The target is a bacterial inner membrane protein, and the site is a mostly loop-built surface that includes its C-terminal tail.

Target sequence: MSNDRYSMSFTTGSLFHRESVKLAALYLDLGDWNSVRDKVIAENLLQTRTLNTLKRVCREVVSRLRALTQGELEFLVEASHQEQAYLLWLAVCRRYRFIADFAVEVLRERYITLKSDLTHEDFDSFFNRKSEWHLELDEITPATRSKLRQVLFKILREADLLTANNMIHAAMPSPRLLDLIHQGSRRDVLYFPAFESDVKGMKR

The starting design is a two-helix minibinder: DDDDDDDDLRELVAAALRDLRLLFVRSFELRKALRKLRQSGGDGDKAADLERFIASNFQQIVRAADRYRDYRRMLEESARQ

Computed backbone of the complex, before any changes:
Amino acid sequence: MSNDRYSMSFTTGSLFHRESVKLAALYLDLGDWNSVRDKVIAENLLQTRTLNTLKRVCREVVSRLRALTQGELEFLVEASHQEQAYLLWLAVCRRYRFIADFAVEVLRERYITLKSDLTHEDFDSFFNRKSEWHLELDEITPATRSKLRQVLFKILREADLLTANNMIHAAMPSPRLLDLIHQGSRRDVLYFPAFESDVKGMKR
Amino acid sequence: DDDDDDDDLRELVAAALRDLRLLFVRSFELRKALRKLRQSGGDGDKAADLERFIASNFQQIVRAADRYRDYRRMLEESARQ
Repeated sequence: MSNDRYSMSFTTGSLFHRESVKLAALYLDLGDWNSVRDKVIAENLLQTRTLNTLKRVCREVVSRLRALTQGELEFLVEASHQEQAYLLWLAVCRRYRFIADFAVEVLRERYITLKSDLTHEDFDSFFNRKSEWHLELDEITPATRSKLRQVLFKILREADLLTANNMIHAAMPSPRLLDLIHQGSRRDVLYFPAFESDVKGMKR
Repeated sequence: DDDDDDDDLRELVAAALRDLRLLFVRSFELRKALRKLRQSGGDGDKAADLERFIASNFQQIVRAADRYRDYRRMLEESARQ
């Protein structure tokens, strides 16, 4: 039996918070991701120094935003900063199964068992465990593994799920965010370090 | 129809109560960690994190208690039908 092959293409970047909100707003106006890409590139809407960086960031942000439902995209552009960060974390987890599995098996699991921190060893142990079932991980060099960890922790900090001191920050998703997740894929609430009663609602 | 809703409500009541117990334990552990850090003359940034976590944990307790009360009320109203 083979699990889904992990995409590990998140080795550069961040949550891309400002960029993602801008591209989501543009998508809601234009209705088409190809039109969004064309406009971003033509006008350098992300204000990057090079065209190559502009194209790479735009491609990554679009790939993440395509994982959100229409309702989630609509909420993203109107939501508070923290709610936007949670939605973008959700998008990252949907885009990258490796990150989704880490969110559930490590981040949330440590939080609900009352562990206060998230360490480099927690990542390394998880990575080693997953490599037993995902042979593509064996091809990743130690330098690339370190970069993957660095980017994942940066994303967690930008999503307000980890402090600068690597302490797990409890997620407190709003009722509206939870409602949108429940309408789509209810199990995605598990990507957040939160107790069951904070994220579980009446089944529909 | 009604039985499924009652089962969901009972499960939510149980989850809220369980989480309340865990949140009280977490509050105690956070306060203990903060006291130990201050006694050792510890890192001001880490102390600020713990203070923020204590405050947010209180908010989580309030929310869980509110959910418990609301779900209990809904279950009691269903039983009167």

Residues numbered above 100 are the target's, and all others are the binder's. The site mixes hydrophobic side chains (Tyr111, Leu114, Met167, Met172, Phe195, Met202) with polar ones (Thr163, Asn165, Glu196, Ser197, Asp198). All structures and outcomes here are computed predictions, untested by experiment. Each round alters the best design so far, called the parent.

Q: Binder Arg26 rests against target Tyr111 and Leu114, and Leu50 against Met167. What happens with valine in place of Arg26 and lysine in place of Leu50?

A: The variant is far inferior by the score. The model cannot place it reliably. Valine probably lacks arginine's reach, while lysine brings charge to a hydrophobic contact.

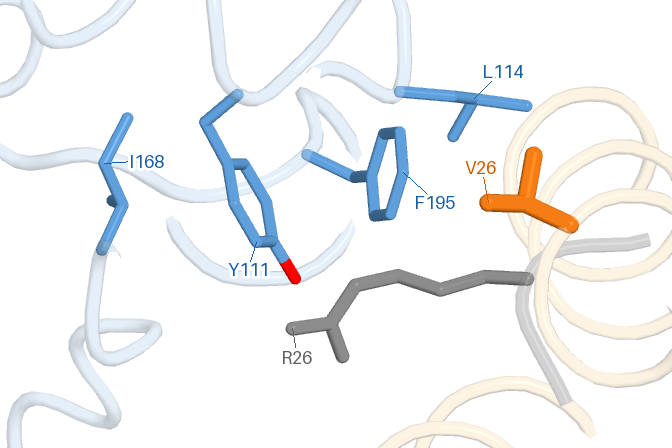
Valine (orange) in place of Arg26 (gray), overlaid on the parent's pose near target Tyr111, Leu114, Ile168 and Phe195 (blue). The close-ups each come from a single predicted structure, whose polar contacts are dashed; the text follows the consensus of the predictions, so the two can differ.

Q: Glu11 has no lasting target contact, and Ser56 grazes Met172. What about aspartate in place of Glu11 and threonine in place of Ser56?

A: The pair is predicted to be harmless but no help, so the parent stays. Thr56 sits more fully against Met172, presumably through its extra methyl group, and Asp11 remains unengaged.

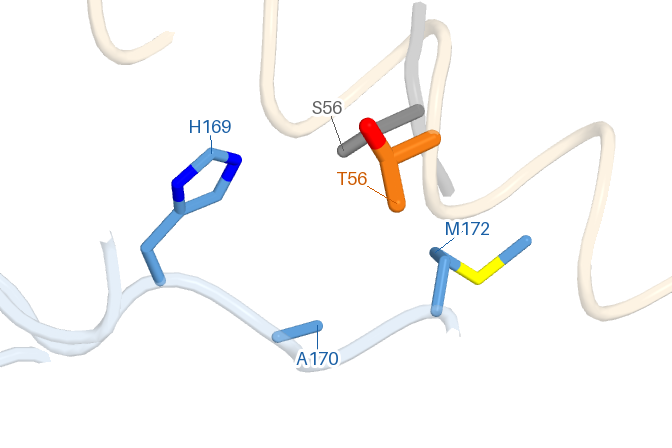
Threonine in place of Ser56, beside target His169, Ala170 and Met172.

Q: Asp8 touches Lys203, and Phe53 covers Thr163, Met167, Ile168 and His169. How does the design fare with glutamate in place of Asp8 and leucine in place of Phe53?

A: It is superior by the score and becomes the parent. Glu8 adds contact with Met202 and a hydrogen bond to the Lys203 backbone. Leu53 keeps all the ring's partners except Ile168. Arg26 and Asp49 gain hydrogen bonds to the backbones of Ile168 and Asn165 respectively, while Arg52 loses its bond to His169. Longer reach at 8, less bulk at 53, or both may be responsible.

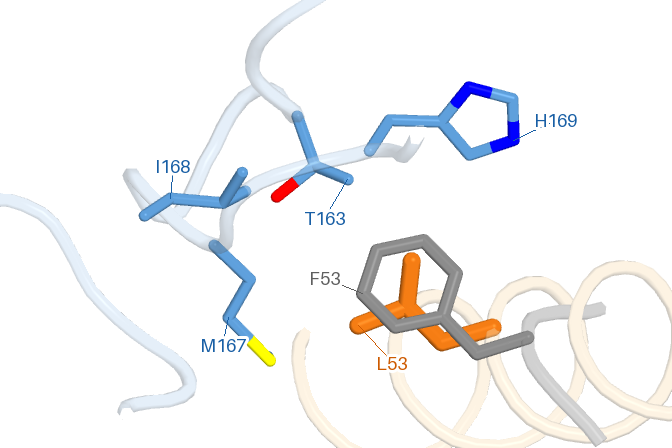
Leucine in place of Phe53, among target Thr163, Met167, Ile168 and His169.

Q: Asp49 hydrogen-bonds to Thr163 and Asn165. Arg63 lies on Met172, bonds to the Pro173 backbone and forms a salt bridge with Asp198. What follows from histidine in place of Asp49 and asparagine in place of Arg63?

A: Binding becomes far less likely, by the model, and no dependable pose emerges. Histidine probably cannot reproduce the carboxylate's bonds, and asparagine has neither the length nor the charge of arginine.

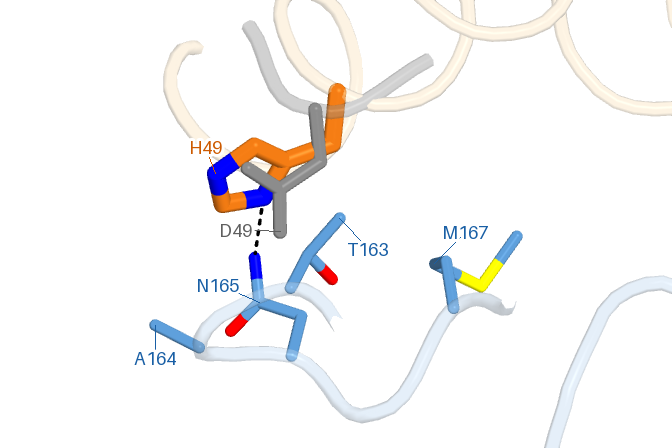
Histidine in place of Asp49, near target Thr163, Ala164, Asn165 and Met167.

Q: Leu22 contacts Leu114 and Phe195, and Leu53 contacts Thr163, Met167 and His169. What do alanine in place of Leu22 and tyrosine in place of Leu53 do?

A: They are predicted to be very harmful, leaving the binder's position uncertain. Alanine likely gives up hydrophobic packing, and tyrosine may be too large or polar for its surroundings.

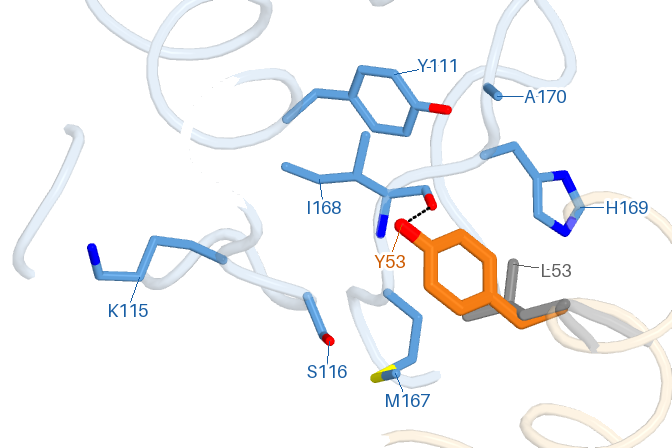
Tyrosine in place of Leu53, with target residues including Tyr111, Met167, Ile168 and His169.

Q: Asp19 touches Phe195 and hydrogen-bonds to Ser197, while Ser56 skims His169 and Met172. How does a round with tyrosine in place of Asp19 and glutamine in place of Ser56 turn out?

A: By the score, it is far inferior. Tyr19 bonds to Asp198 and Gln56 to the Ala170 backbone, but position 19 no longer bonds to Ser197. Glu8 and Arg26 also lose their bonds to the target backbone, suggesting that the added bulk disturbs the wider fit.

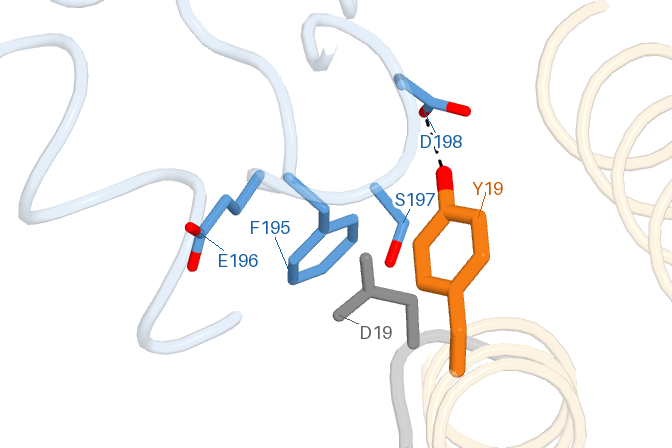
Tyrosine in place of Asp19, beside target Phe195 through Asp198.

Q: Gln59 and Gln60 both meet Met172, and Gln60 also meets Ala170. What comes of methionine in place of Gln59 and tryptophan in place of Gln60?

A: This design is much less likely to bind, by the model. Met59 stays on Met172, and Trp60 spreads across Ala171, Met172, Pro173, Ala194 and Asp198. However, Arg63 loses its salt bridge to Asp198, and Asp19 now lies near that like charge. The extra packing may come at too high an electrostatic cost.

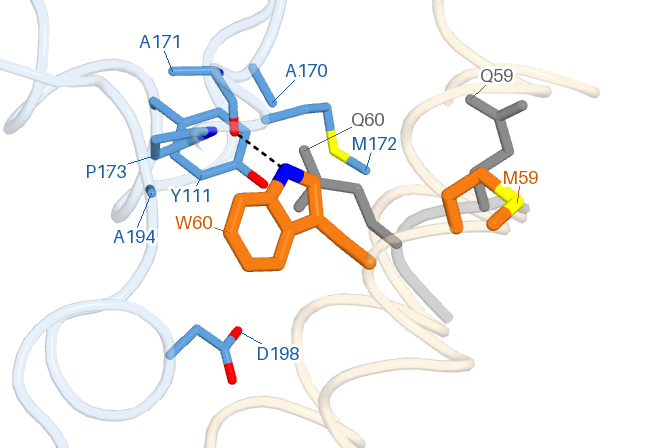
Tryptophan in place of Gln60 and methionine in place of Gln59, around target Ala171, Met172, Pro173 and Asp198.

Q: Lys46 leans on Asn165, and Phe58 has no regular target partner. What is the effect of alanine in place of Lys46 and glutamine in place of Phe58?

A: The substitutions are predicted to be harmful. Ala46 hardly reaches Asn165, and Gln58 stays off the target. The lost packing may matter, though an effect of Gln58 on the binder's own fold is also possible.

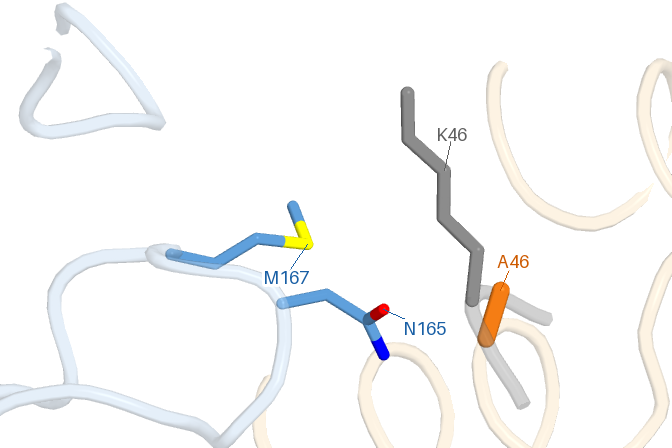
Alanine in place of Lys46, near target Asn165 and Met167.

Q: Asp45 brushes Asn165, and Met74 lies against Met202. What if there is glutamate in place of Asp45 and arginine in place of Met74?

A: The variant is about level by the score and is not kept. Glu45 only brushes Ala164 and Asn165, while Arg74 leaves Met202 and approaches the like-charged Arg204. Both positions seem peripheral.

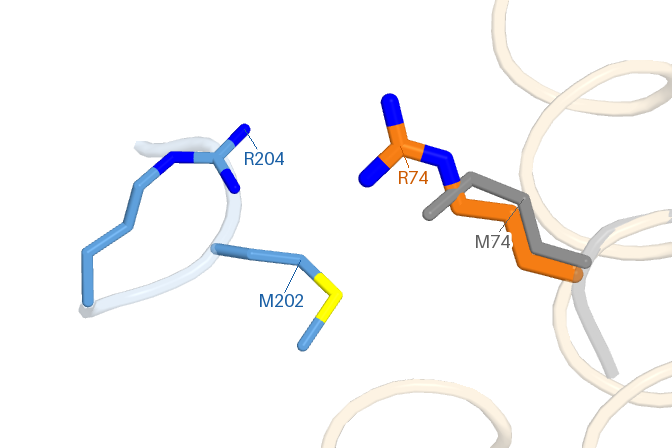
Arginine in place of Met74, near target Met202 and Arg204.

Q: Asp19 touches Phe195 and bonds to Ser197, and Gln60 rests on Ala170 and Met172. How do serine in place of Asp19 and histidine in place of Gln60 compare?

A: Together they are predicted to be helpful, and both pass into the new parent. Ser19 keeps the Ser197 bonds and adds one to the Glu196 backbone. His60 retains glutamine's packing and hydrogen-bonds to Asp198. Elsewhere, Glu11 gains a salt bridge with Lys200, while Arg67 loses its bond to the Ser197 side chain. A small neutral hydroxyl plausibly suits this acidic stretch better than a carboxylate, but neither substitution is tested alone.

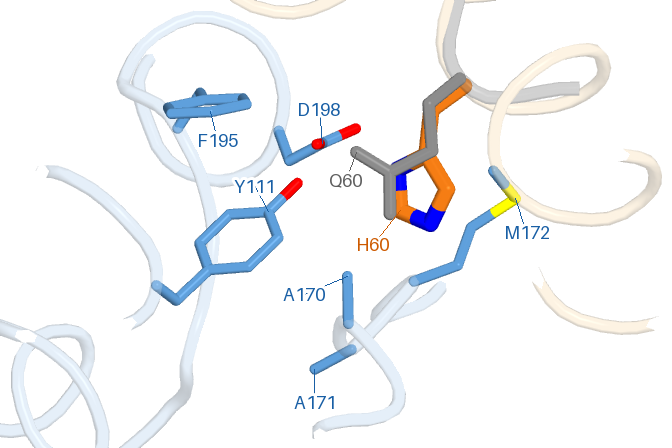
Histidine in place of Gln60, with target residues including Ala170, Met172 and Asp198.

Q: Ser19 bonds to Glu196 and Ser197, and Leu53 sits against Met167 and His169. What results from glutamate in place of Ser19 and alanine in place of Leu53?

A: The model makes binding far less likely. The pose shifts, Ala53 scarcely reaches Met167, and the Glu11 bridge to Lys200 breaks, although Glu19 still bonds to Ser197. A long acid beside acidic target residues and lost packing at 53 are both plausible causes.

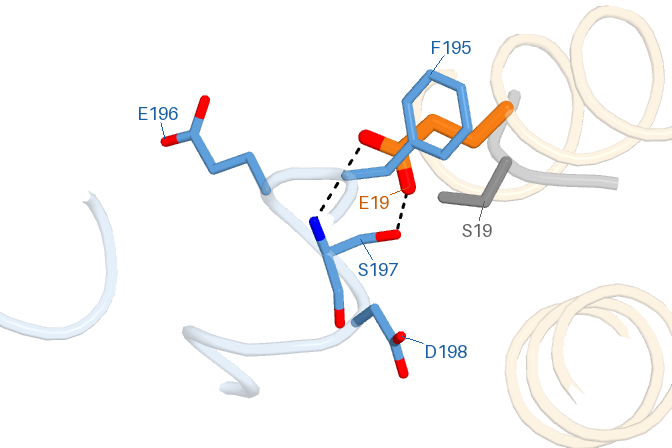
Glutamate in place of Ser19, beside target Phe195 through Asp198.

Q: Leu50 touches Met167, while Arg52 now has no stable target contact. What about tyrosine in place of Leu50 and glutamate in place of Arg52?

A: The result is inferior by the score. Tyr50 still meets Met167, and Glu52 bonds to His169 but lies near Asp160. Repulsion there may contribute, as may the loss of Ser19's bond to the Glu196 backbone.

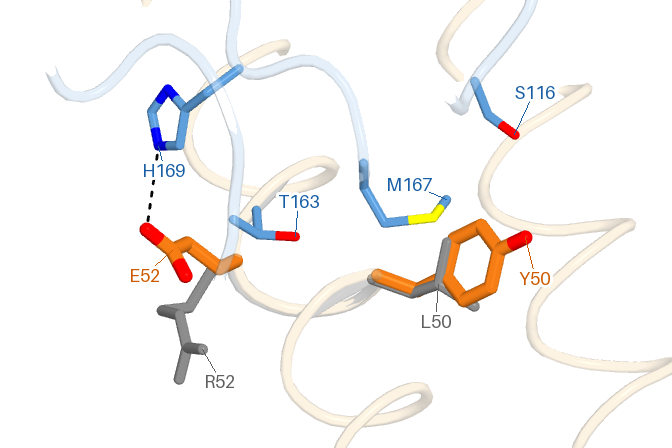
Glutamate in place of Arg52 and tyrosine in place of Leu50, near target Ser116, Thr163, Met167 and His169.

Q: Glu8 holds Met202 and Lys203, and Leu12 lies along Lys200, Gly201 and Met202. What happens with arginine in place of Glu8 and lysine in place of Leu12?

A: This round is predicted to be very harmful. The binder adopts another pose, with neither new residue engaging the target. The lysine-bearing tail probably repels the added positive charges, and leucine's hydrophobic packing is gone too.

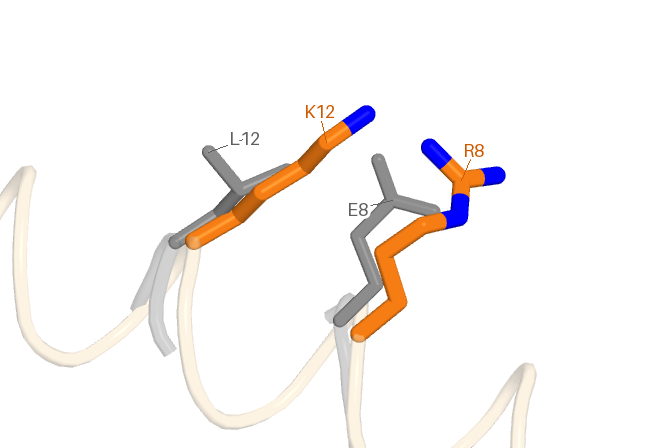
Arginine in place of Glu8 and lysine in place of Leu12, with the parent overlaid on the variant's pose.

Q: Glu8 bonds to the Lys203 backbone and shares Met202 with Leu9. How does aspartate in place of both Glu8 and Leu9 fare?

A: It is far inferior by the score. The binder sits differently, and neither aspartate keeps a hold on the target. Negative charge alone seems insufficient for this tail, where Met202 likely needs a hydrophobic partner.

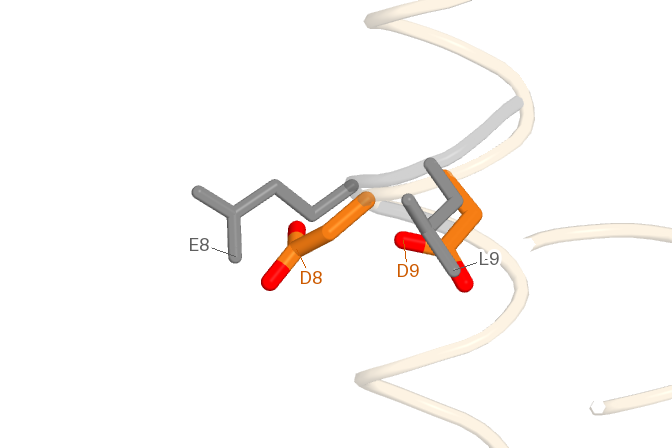
Aspartates in place of Glu8 and Leu9, with the parent overlaid on the variant's pose.

Q: Glu8 contacts Met202 and Lys203, and Ala64 just reaches Ser197. What do aspartate in place of Glu8 and serine in place of Ala64 bring?

A: The design is less likely to bind, by the model. Asp8 only grazes Lys203, without the backbone bond, which fits a need for glutamate's length. Yet Ser64 now brushes Asp198 and Arg63 loses its salt bridge there, so either substitution could be responsible.

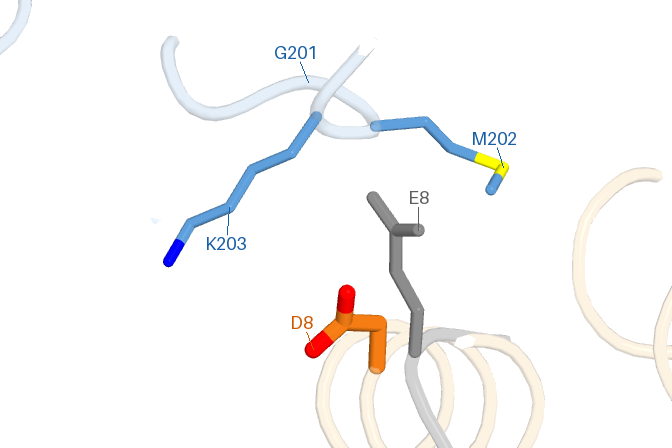
Aspartate in place of Glu8, beside target Gly201, Met202 and Lys203.

Q: Leu53 meets Met167 and His169, and Arg67 lies against Ser197, bonding to its backbone. What follows from threonine in place of Leu53 and methionine in place of Arg67?

A: The pair is predicted to be harmless, without gain, and the parent stands. Thr53 keeps only Met167, and Met67 touches Ser197 without bonding. New hydrogen bonds from Ser56 to His169 and from His60 to the Ala170 backbone, plus Tyr71 against Met202, may compensate.

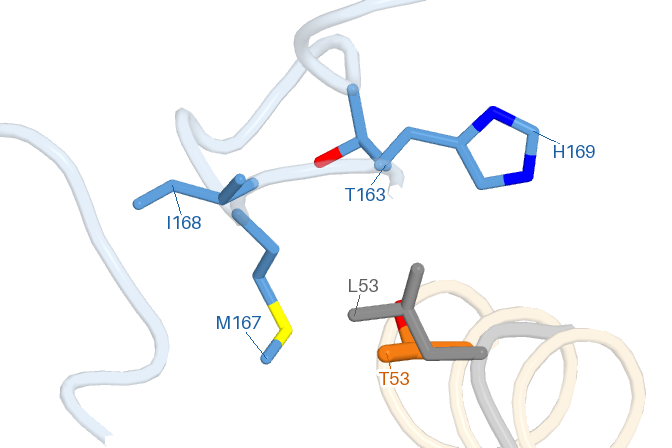
Threonine in place of Leu53, among target Thr163, Met167, Ile168 and His169.

The best design carries Glu8, Ser19, Leu53 and His60, and by the score it is far superior to the start: DDDDDDDELRELVAAALRSLRLLFVRSFELRKALRKLRQSGGDGDKAADLERLIASNFQHIVRAADRYRDYRRMLEESARQ

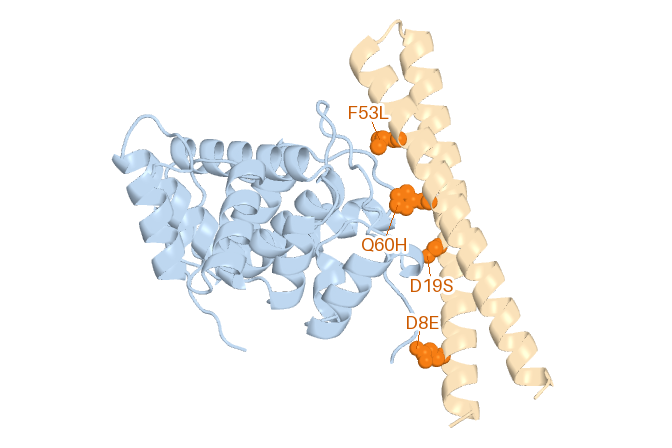
The final complex, with the target pale blue, the binder pale orange and the side chains changed from the start as orange spheres.

On the binder's first helix, the predictions favor glutamate at 8 to reach the Lys203 backbone, leucines at 9 and 12 against Met202, and leucines at 22 and 23 against Phe195. They also favor a small neutral hydrogen-bonding residue at 19 beside Ser197, and a long arginine at 26 reaching Tyr111 and Ile168.

On the second helix, they favor aspartate at 49 for Thr163 and Asn165, medium-sized side chains at 50 and 53 against Met167, and histidine at 60 with arginine at 63 to engage both Met172 and Asp198. Positions 45, 67 and 74 appear more tolerant.

Because the substitutions come in pairs, these preferences are inferences. The predictions argue against positive charge at 8 and 12, charged replacements for the interface leucines, alanine at 22 or 53, tyrosine or glutamate at 19, and bulk at 60 that costs Arg63 its salt bridge.